The target is a tRNA-binding domain-containing protein, possibly just one domain of it: MEHVNPEPATIDAFMSFDIRVGKITKAEKNEKAIKPAYKLYIDFGSDIGEKQSSAQICQNYTEEQLVGKQILAVVNFPPRRVAGFKSEVLVLAAVCGDQGTVLIQPERDVNLGTRML

The starting binder was a 125-residue nanobody: QVQLVESGGGSVQAGGSLRLSCAASGNTGILADMGWFRQGPGKEREGVASIELKSGTPYYTDSVKGRFTISQDNAKNTIYLQMNSLKPEDTAMYFCAGIKPKLIPYYGSDDFDYWGRGTQVTVSS

Folding the sequences together gives this model.
Amino acid sequence: MEHVNPEPATIDAFMSFDIRVGKITKAEKNEKAIKPAYKLYIDFGSDIGEKQSSAQICQNYTEEQLVGKQILAVVNFPPRRVAGFKSEVLVLAAVCGDQGTVLIQPERDVNLGTRML
Amino acid sequence: QVQLVESGGGSVQAGGSLRLSCAASGNTGILADMGWFRQGPGKEREGVASIELKSGTPYYTDSVKGRFTISQDNAKNTIYLQMNSLKPEDTAMYFCAGIKPKLIPYYGSDDFDYWGRGTQVTVSS
């Protein structure tokens, strides 16, 4: 997969992204999406709460496989609408071409809401 | 810049067929996907079909699967929408759209960067 022309980054730019561990509690297909996508409902712990995300991960995951998974997401972007679904966070994934889109998780389970640095 | 120009719209009776074309011009090499959206009277714009330009992989919303086919001619920088078994509810302004590769994961139709002016499709009962 060909990278799009990234600019050099700074530590301040990195720290501006609020990236947290959450756990998927519900996943269902977004029937209005053209490319297959899930509507994800994610628990980020008591301080952040539940957030929603649209993710194009249907190639590698069933709904049943998704529920209970810990994931990483950027929680401080403005919300977007994706085929009528409010997407509040950006779930991180490795975009691997022939392997599809693969979720990124903590190496082992951690408390929900833990910040990645 | 990329310009997108649709053609092939018109009026047809239910059960009929139409083929839409969308010709892309300008710096078209920056596009990753192209697709079709539609907007019926008093309705929000909705997705119809898209195609990944490098792989040729098509995608369809459920309402058109089995009836519509998206395809491309890379030599002409053109995509097509073959619409078969048309229904009155397919009546809409059809828009071509294009999207550049994203630095973050692609999340949906809100990310399309370039839009045509649209071509009207009217299906009478």

The site combined strand residues of the target, including R80, R81 and V82, with loop residues such as I34, K35, Q56 and L90. At the start, the nanobody's CDR1, CDR2 and framework gathered around target I34 and K35, while CDR3 reached Q56, R80, R81 and L90. Numbering is sequential along each chain rather than by an antibody scheme.

All structures and binding changes here were computed, not measured. Each candidate carried one binder mutation and was compared with the incumbent, the best design up to that point.

## D110E

In CDR3, D110 hydrogen-bonded to the backbone of target R81. Lengthening it with D110E left predicted binding about the same, so the starting design stayed. Glutamate kept the bond and added some packing against R81, suggesting that either acid could do this job.

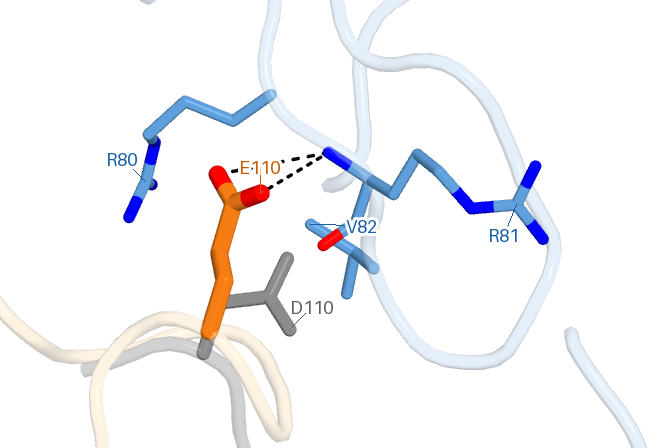
D110E beside target R80, R81 and V82, with the old side chain gray, the new one orange and target residues blue. Dashes in these pictures mark polar contacts in a single prediction; a bond that most other predictions lack is treated as absent in the text.

## Y107W

Y107, also in CDR3, lay against target R80 and L90. Y107W brought a predicted gain and became the incumbent.

Tryptophan kept those partners, reached target F77 and V89, and hydrogen-bonded to S87 and the V89 backbone. Its binder neighbor Y106 gained hydrogen bonds to target Q56 and V91, although binder D111 lost a salt bridge with R80. The larger ring probably covered this mostly hydrophobic patch more fully.

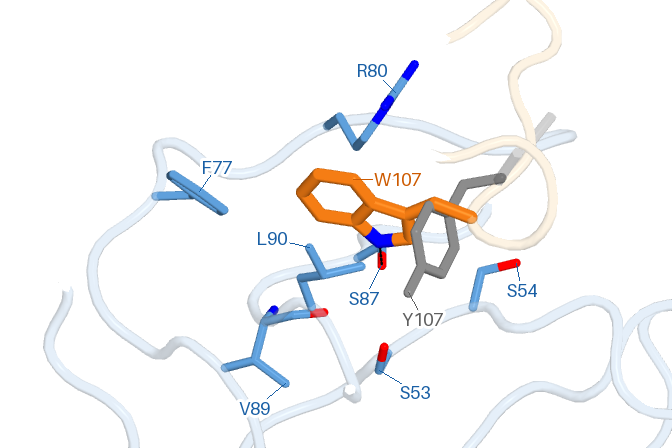
Y107W with target F77, R80, S87, V89 and L90.

## W107E

W107E put an acid in place of the ring contacting target F77, R80, S87, V89 and L90. Computed binding went down, and tryptophan stayed. The pose shifted, leaving glutamate only grazing the target, and binder Y106 lost its bonds to target Q56 and V91. Even with an arginine in the patch, negative charge was apparently a poor substitute for broad aromatic packing.

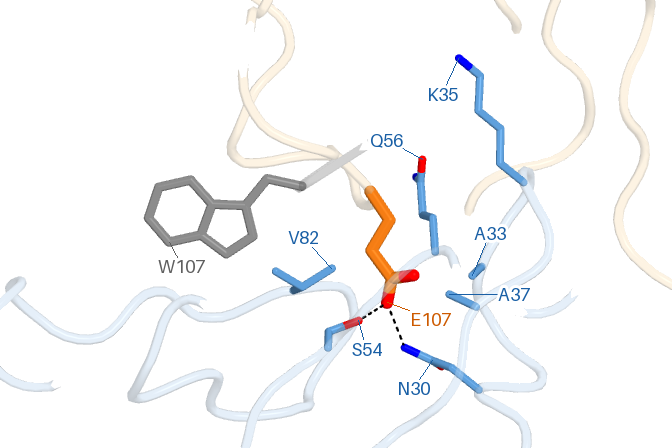
W107E near target K35, Q56 and V82, with the old binder laid onto the new pose.

## K102R

K102 in CDR3 had no persistent contact with the target. K102R ranked better and was carried forward. Arginine had no persistent contact either, so the interface offered no explanation for the predicted gain.

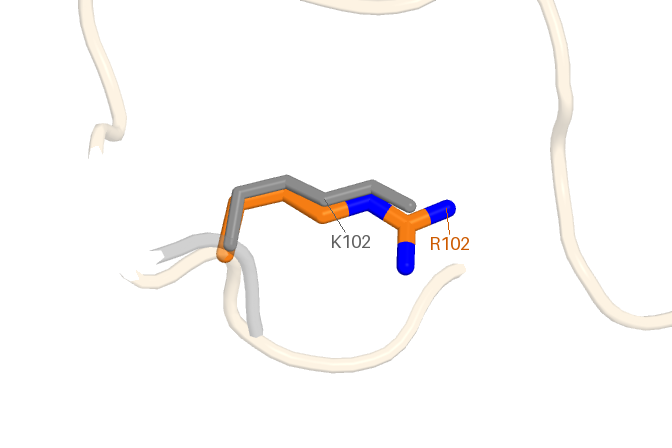
K102R, with no target residue close enough to be drawn.

## D33K

D33 in CDR1 formed a salt bridge with target K35, and D33K reversed its charge. By the model, this candidate was far less likely to bind, and it was dropped. The new lysine sat close to K35, presumably turning attraction into repulsion. Binder G108 also lost a backbone hydrogen bond to target R80.

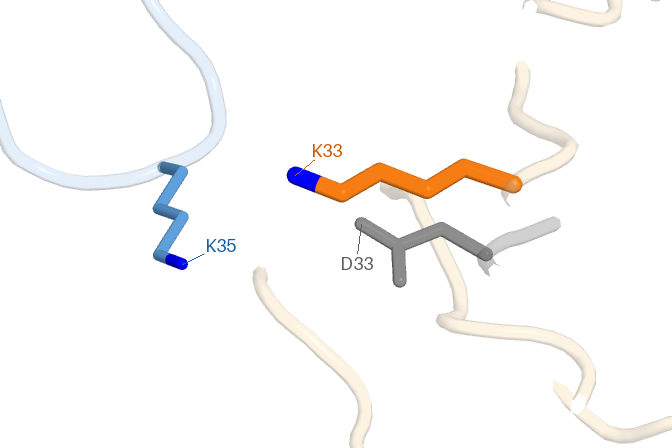
D33K beside target K35.

## S50P

S50 in CDR2 rested against target I34. S50P caused a large predicted loss and was not kept. The model could not place this binder confidently, so there were no reliable contacts to read. Proline may have crowded a tight spot or distorted the local backbone.

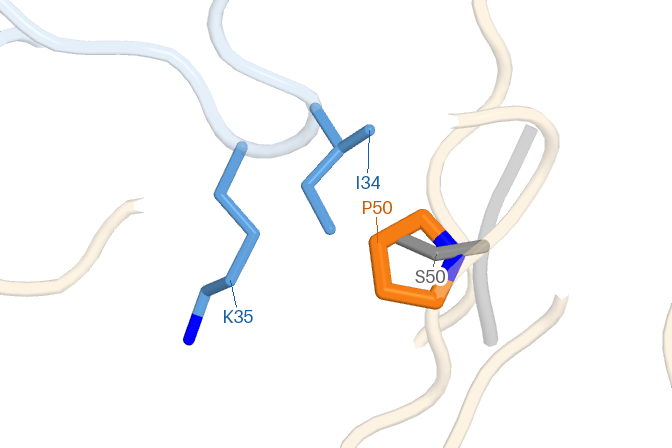
S50P near target I34 and K35.

## Y106Q

In the incumbent, CDR3's Y106 packed against target Q56, L90, A93, V95 and T101. It hydrogen-bonded to the backbones of V91 and A93 and paired its own backbone with that of Q56. With Y106Q, predicted binding was much weaker, so tyrosine remained.

Only the backbone pairing survived. Glutamine can make hydrogen bonds, but it probably lacked the reach and flat surface that let tyrosine cover nonpolar side chains while bonding to the backbone among them.

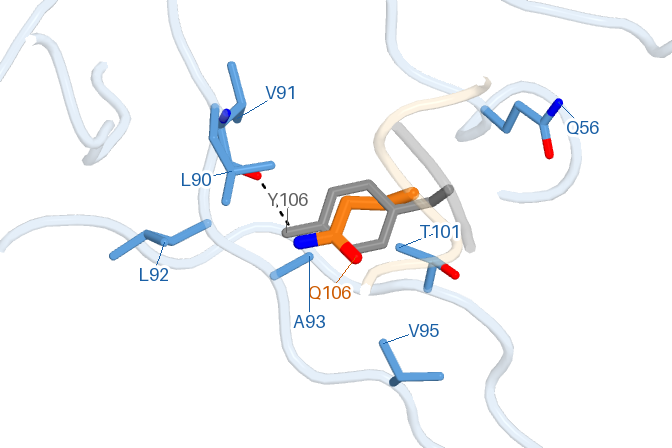
Y106Q with target Q56, L90, V91, A93, V95 and T101.

## G108L

G108 in CDR3 touched the target through a backbone hydrogen bond to R80. G108L ranked worse and was set aside. Leucine lost that bond and merely brushed target V82, and gains elsewhere, including a restored salt bridge from binder D111 to R80, did not compensate. Its branched side chain seems to have found little to rest on.

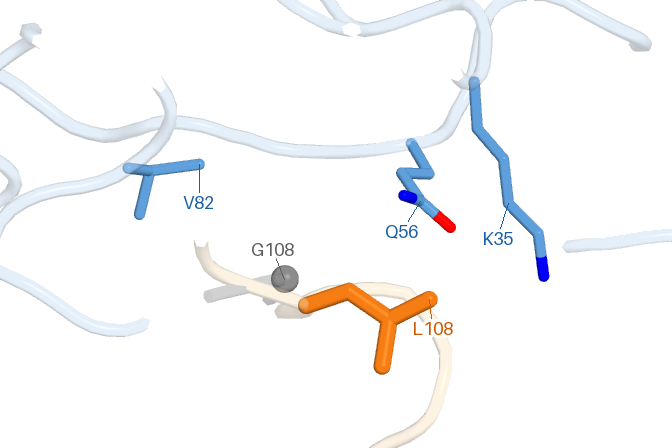
G108L near target K35, Q56 and V82.

## D33Y

D33Y replaced the CDR1 aspartate that paired with target K35 by a neutral ring. Computed binding fell sharply, and aspartate stayed. Tyrosine did pack against K35, but the salt bridge was gone, as was a second one from binder E52. Alongside D33K, this suggested that avoiding repulsion was not enough and that the negative charge itself mattered.

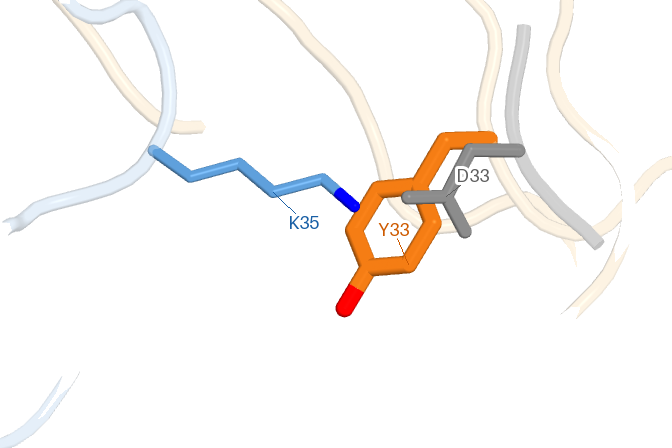
D33Y beside target K35.

## W107F

W107F offered a smaller, wholly nonpolar ring in place of the tryptophan lying on target F77, R80, V89 and L90. The result was a large predicted loss, leaving the incumbent in place.

The pose moved, phenylalanine ended up against target K35, and binder Y106 lost its contacts with Q56. Aromaticity alone seemed insufficient. Phenylalanine lacks the polar group of tryptophan or the original tyrosine, though the contacts did not establish that as the cause.

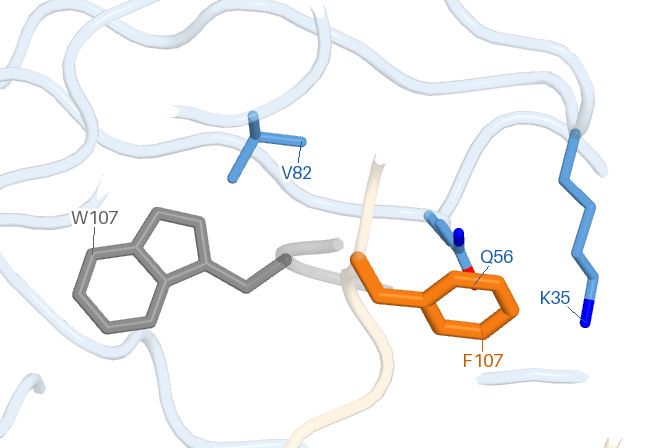
W107F near target K35, Q56 and V82, with the old binder laid onto the new pose.

## D110F

By now, binder D110 lay along target R81, V82 and A83, hydrogen-bonding to the backbones of R81 and A83. D110F weakened predicted binding and was discarded. The ring packed against target A33 and V82 but made neither bond, and binder G108 lost its bond to R80. This stretch of exposed backbone appeared to suit an acid better than a bulky hydrophobe.

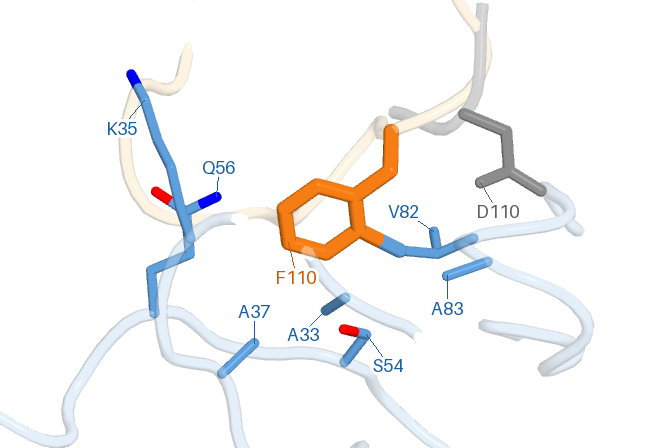
D110F with target A33, V82 and A83.

## S50V

S50V placed a branched, nonpolar side chain where the CDR2 serine touched target I34. It ranked far worse, and serine was retained. As with proline, no trustworthy pose emerged. Valine might seem a natural partner for isoleucine, but both results hinted that this position needed serine's small size or its hydroxyl.

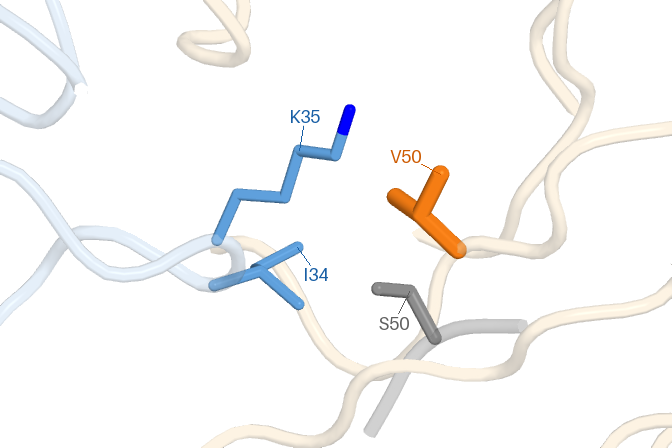
S50V near target I34 and K35.

## G108P

G108P put a rigid ring at the CDR3 glycine whose backbone bonded to target R80. Computed binding went up, making this the new incumbent.

Proline packed against target S54, Q56 and V82. Its own bond to R80 was absent, but the backbone of binder W107 now made one, and binder S109 packed against R80 too. Unlike leucine, the compact ring may have filled the available space while steadying the loop.

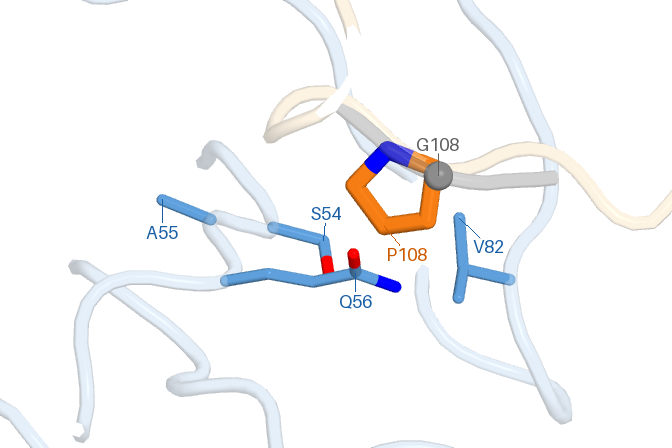
G108P with target S54, Q56 and V82.

## W107Y

With P108 in place, binder W107 still contacted target F77, R80, S87, V89 and L90. Reverting it with W107Y made no real difference to predicted binding, and the incumbent stood.

Tyrosine lost the F77 contact and the bonds to S87 and V89, but kept the backbone bond to R80 and packed against R80, V89 and L90. Perhaps a proline-stiffened loop depended less on the larger ring.

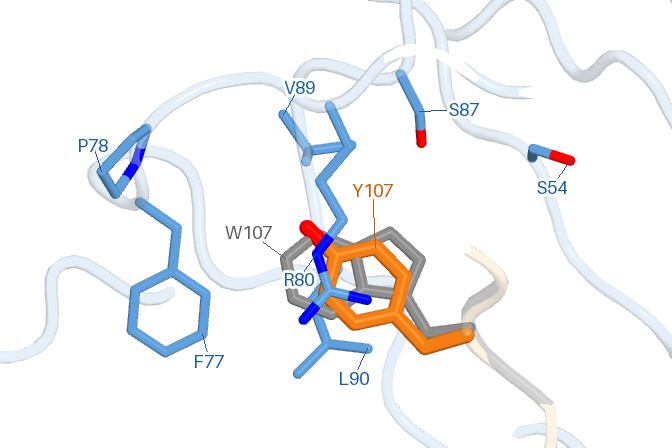
W107Y with target F77, R80, S87, V89 and L90.

## R102K

R102K reverted the CDR3 arginine, which still had no lasting target contact. The candidate ranked level with the incumbent, so arginine stayed. Lysine made no lasting contact either, and the tie cast doubt on how much the earlier predicted gain from K102R meant.

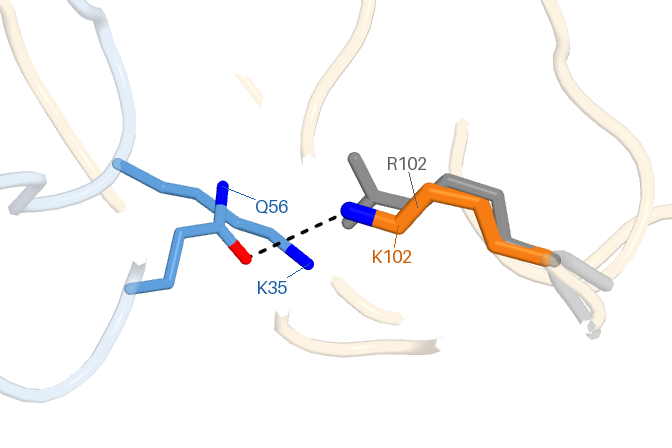
R102K with target K35 and Q56.

## The resulting design

The best design carried K102R/Y107W/G108P, ranked far better than the start and had a confidently predicted interface: QVQLVESGGGSVQAGGSLRLSCAASGNTGILADMGWFRQGPGKEREGVASIELKSGTPYYTDSVKGRFTISQDNAKNTIYLQMNSLKPEDTAMYFCAGIKPRLIPYWPSDDFDYWGRGTQVTVSS

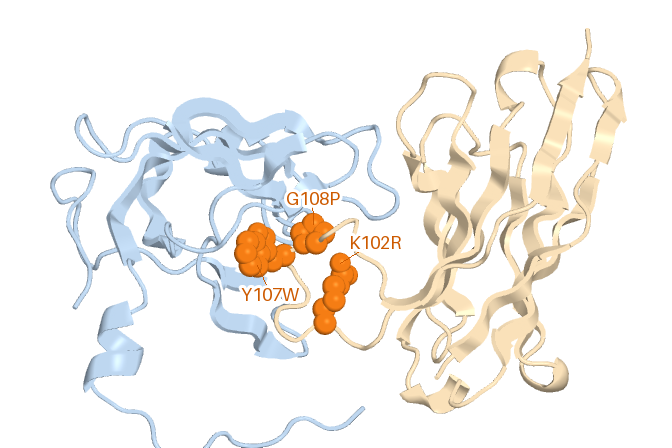
The whole final complex, with the target pale blue, the binder pale orange and side chains differing from the start as orange spheres.

## What this target wants

The predictions favored negative charge facing target K35, supplied by binder D33 and E52. Beside it, binder F37, S50, Y59 and T61 surrounded target I34. Lysine or tyrosine at 33, and proline or valine at 50, brought large predicted losses.

In CDR3, the model favored tyrosine at 106, combining hydrophobic packing with bonds to the target backbone. Position 107 did best with an aromatic bearing a polar group: tryptophan, or tyrosine once P108 was present. Compact proline suited 108, and an acid suited 110, along the backbone of target R81. Position 102 showed no consistent preference between lysine and arginine.

The predictions argued against glutamine at 106, glutamate or phenylalanine at 107, leucine at 108 and phenylalanine at 110. Added hydrophobic bulk was favored only where it fitted and left the nearby salt bridges to K35 and the loop's backbone pairing intact.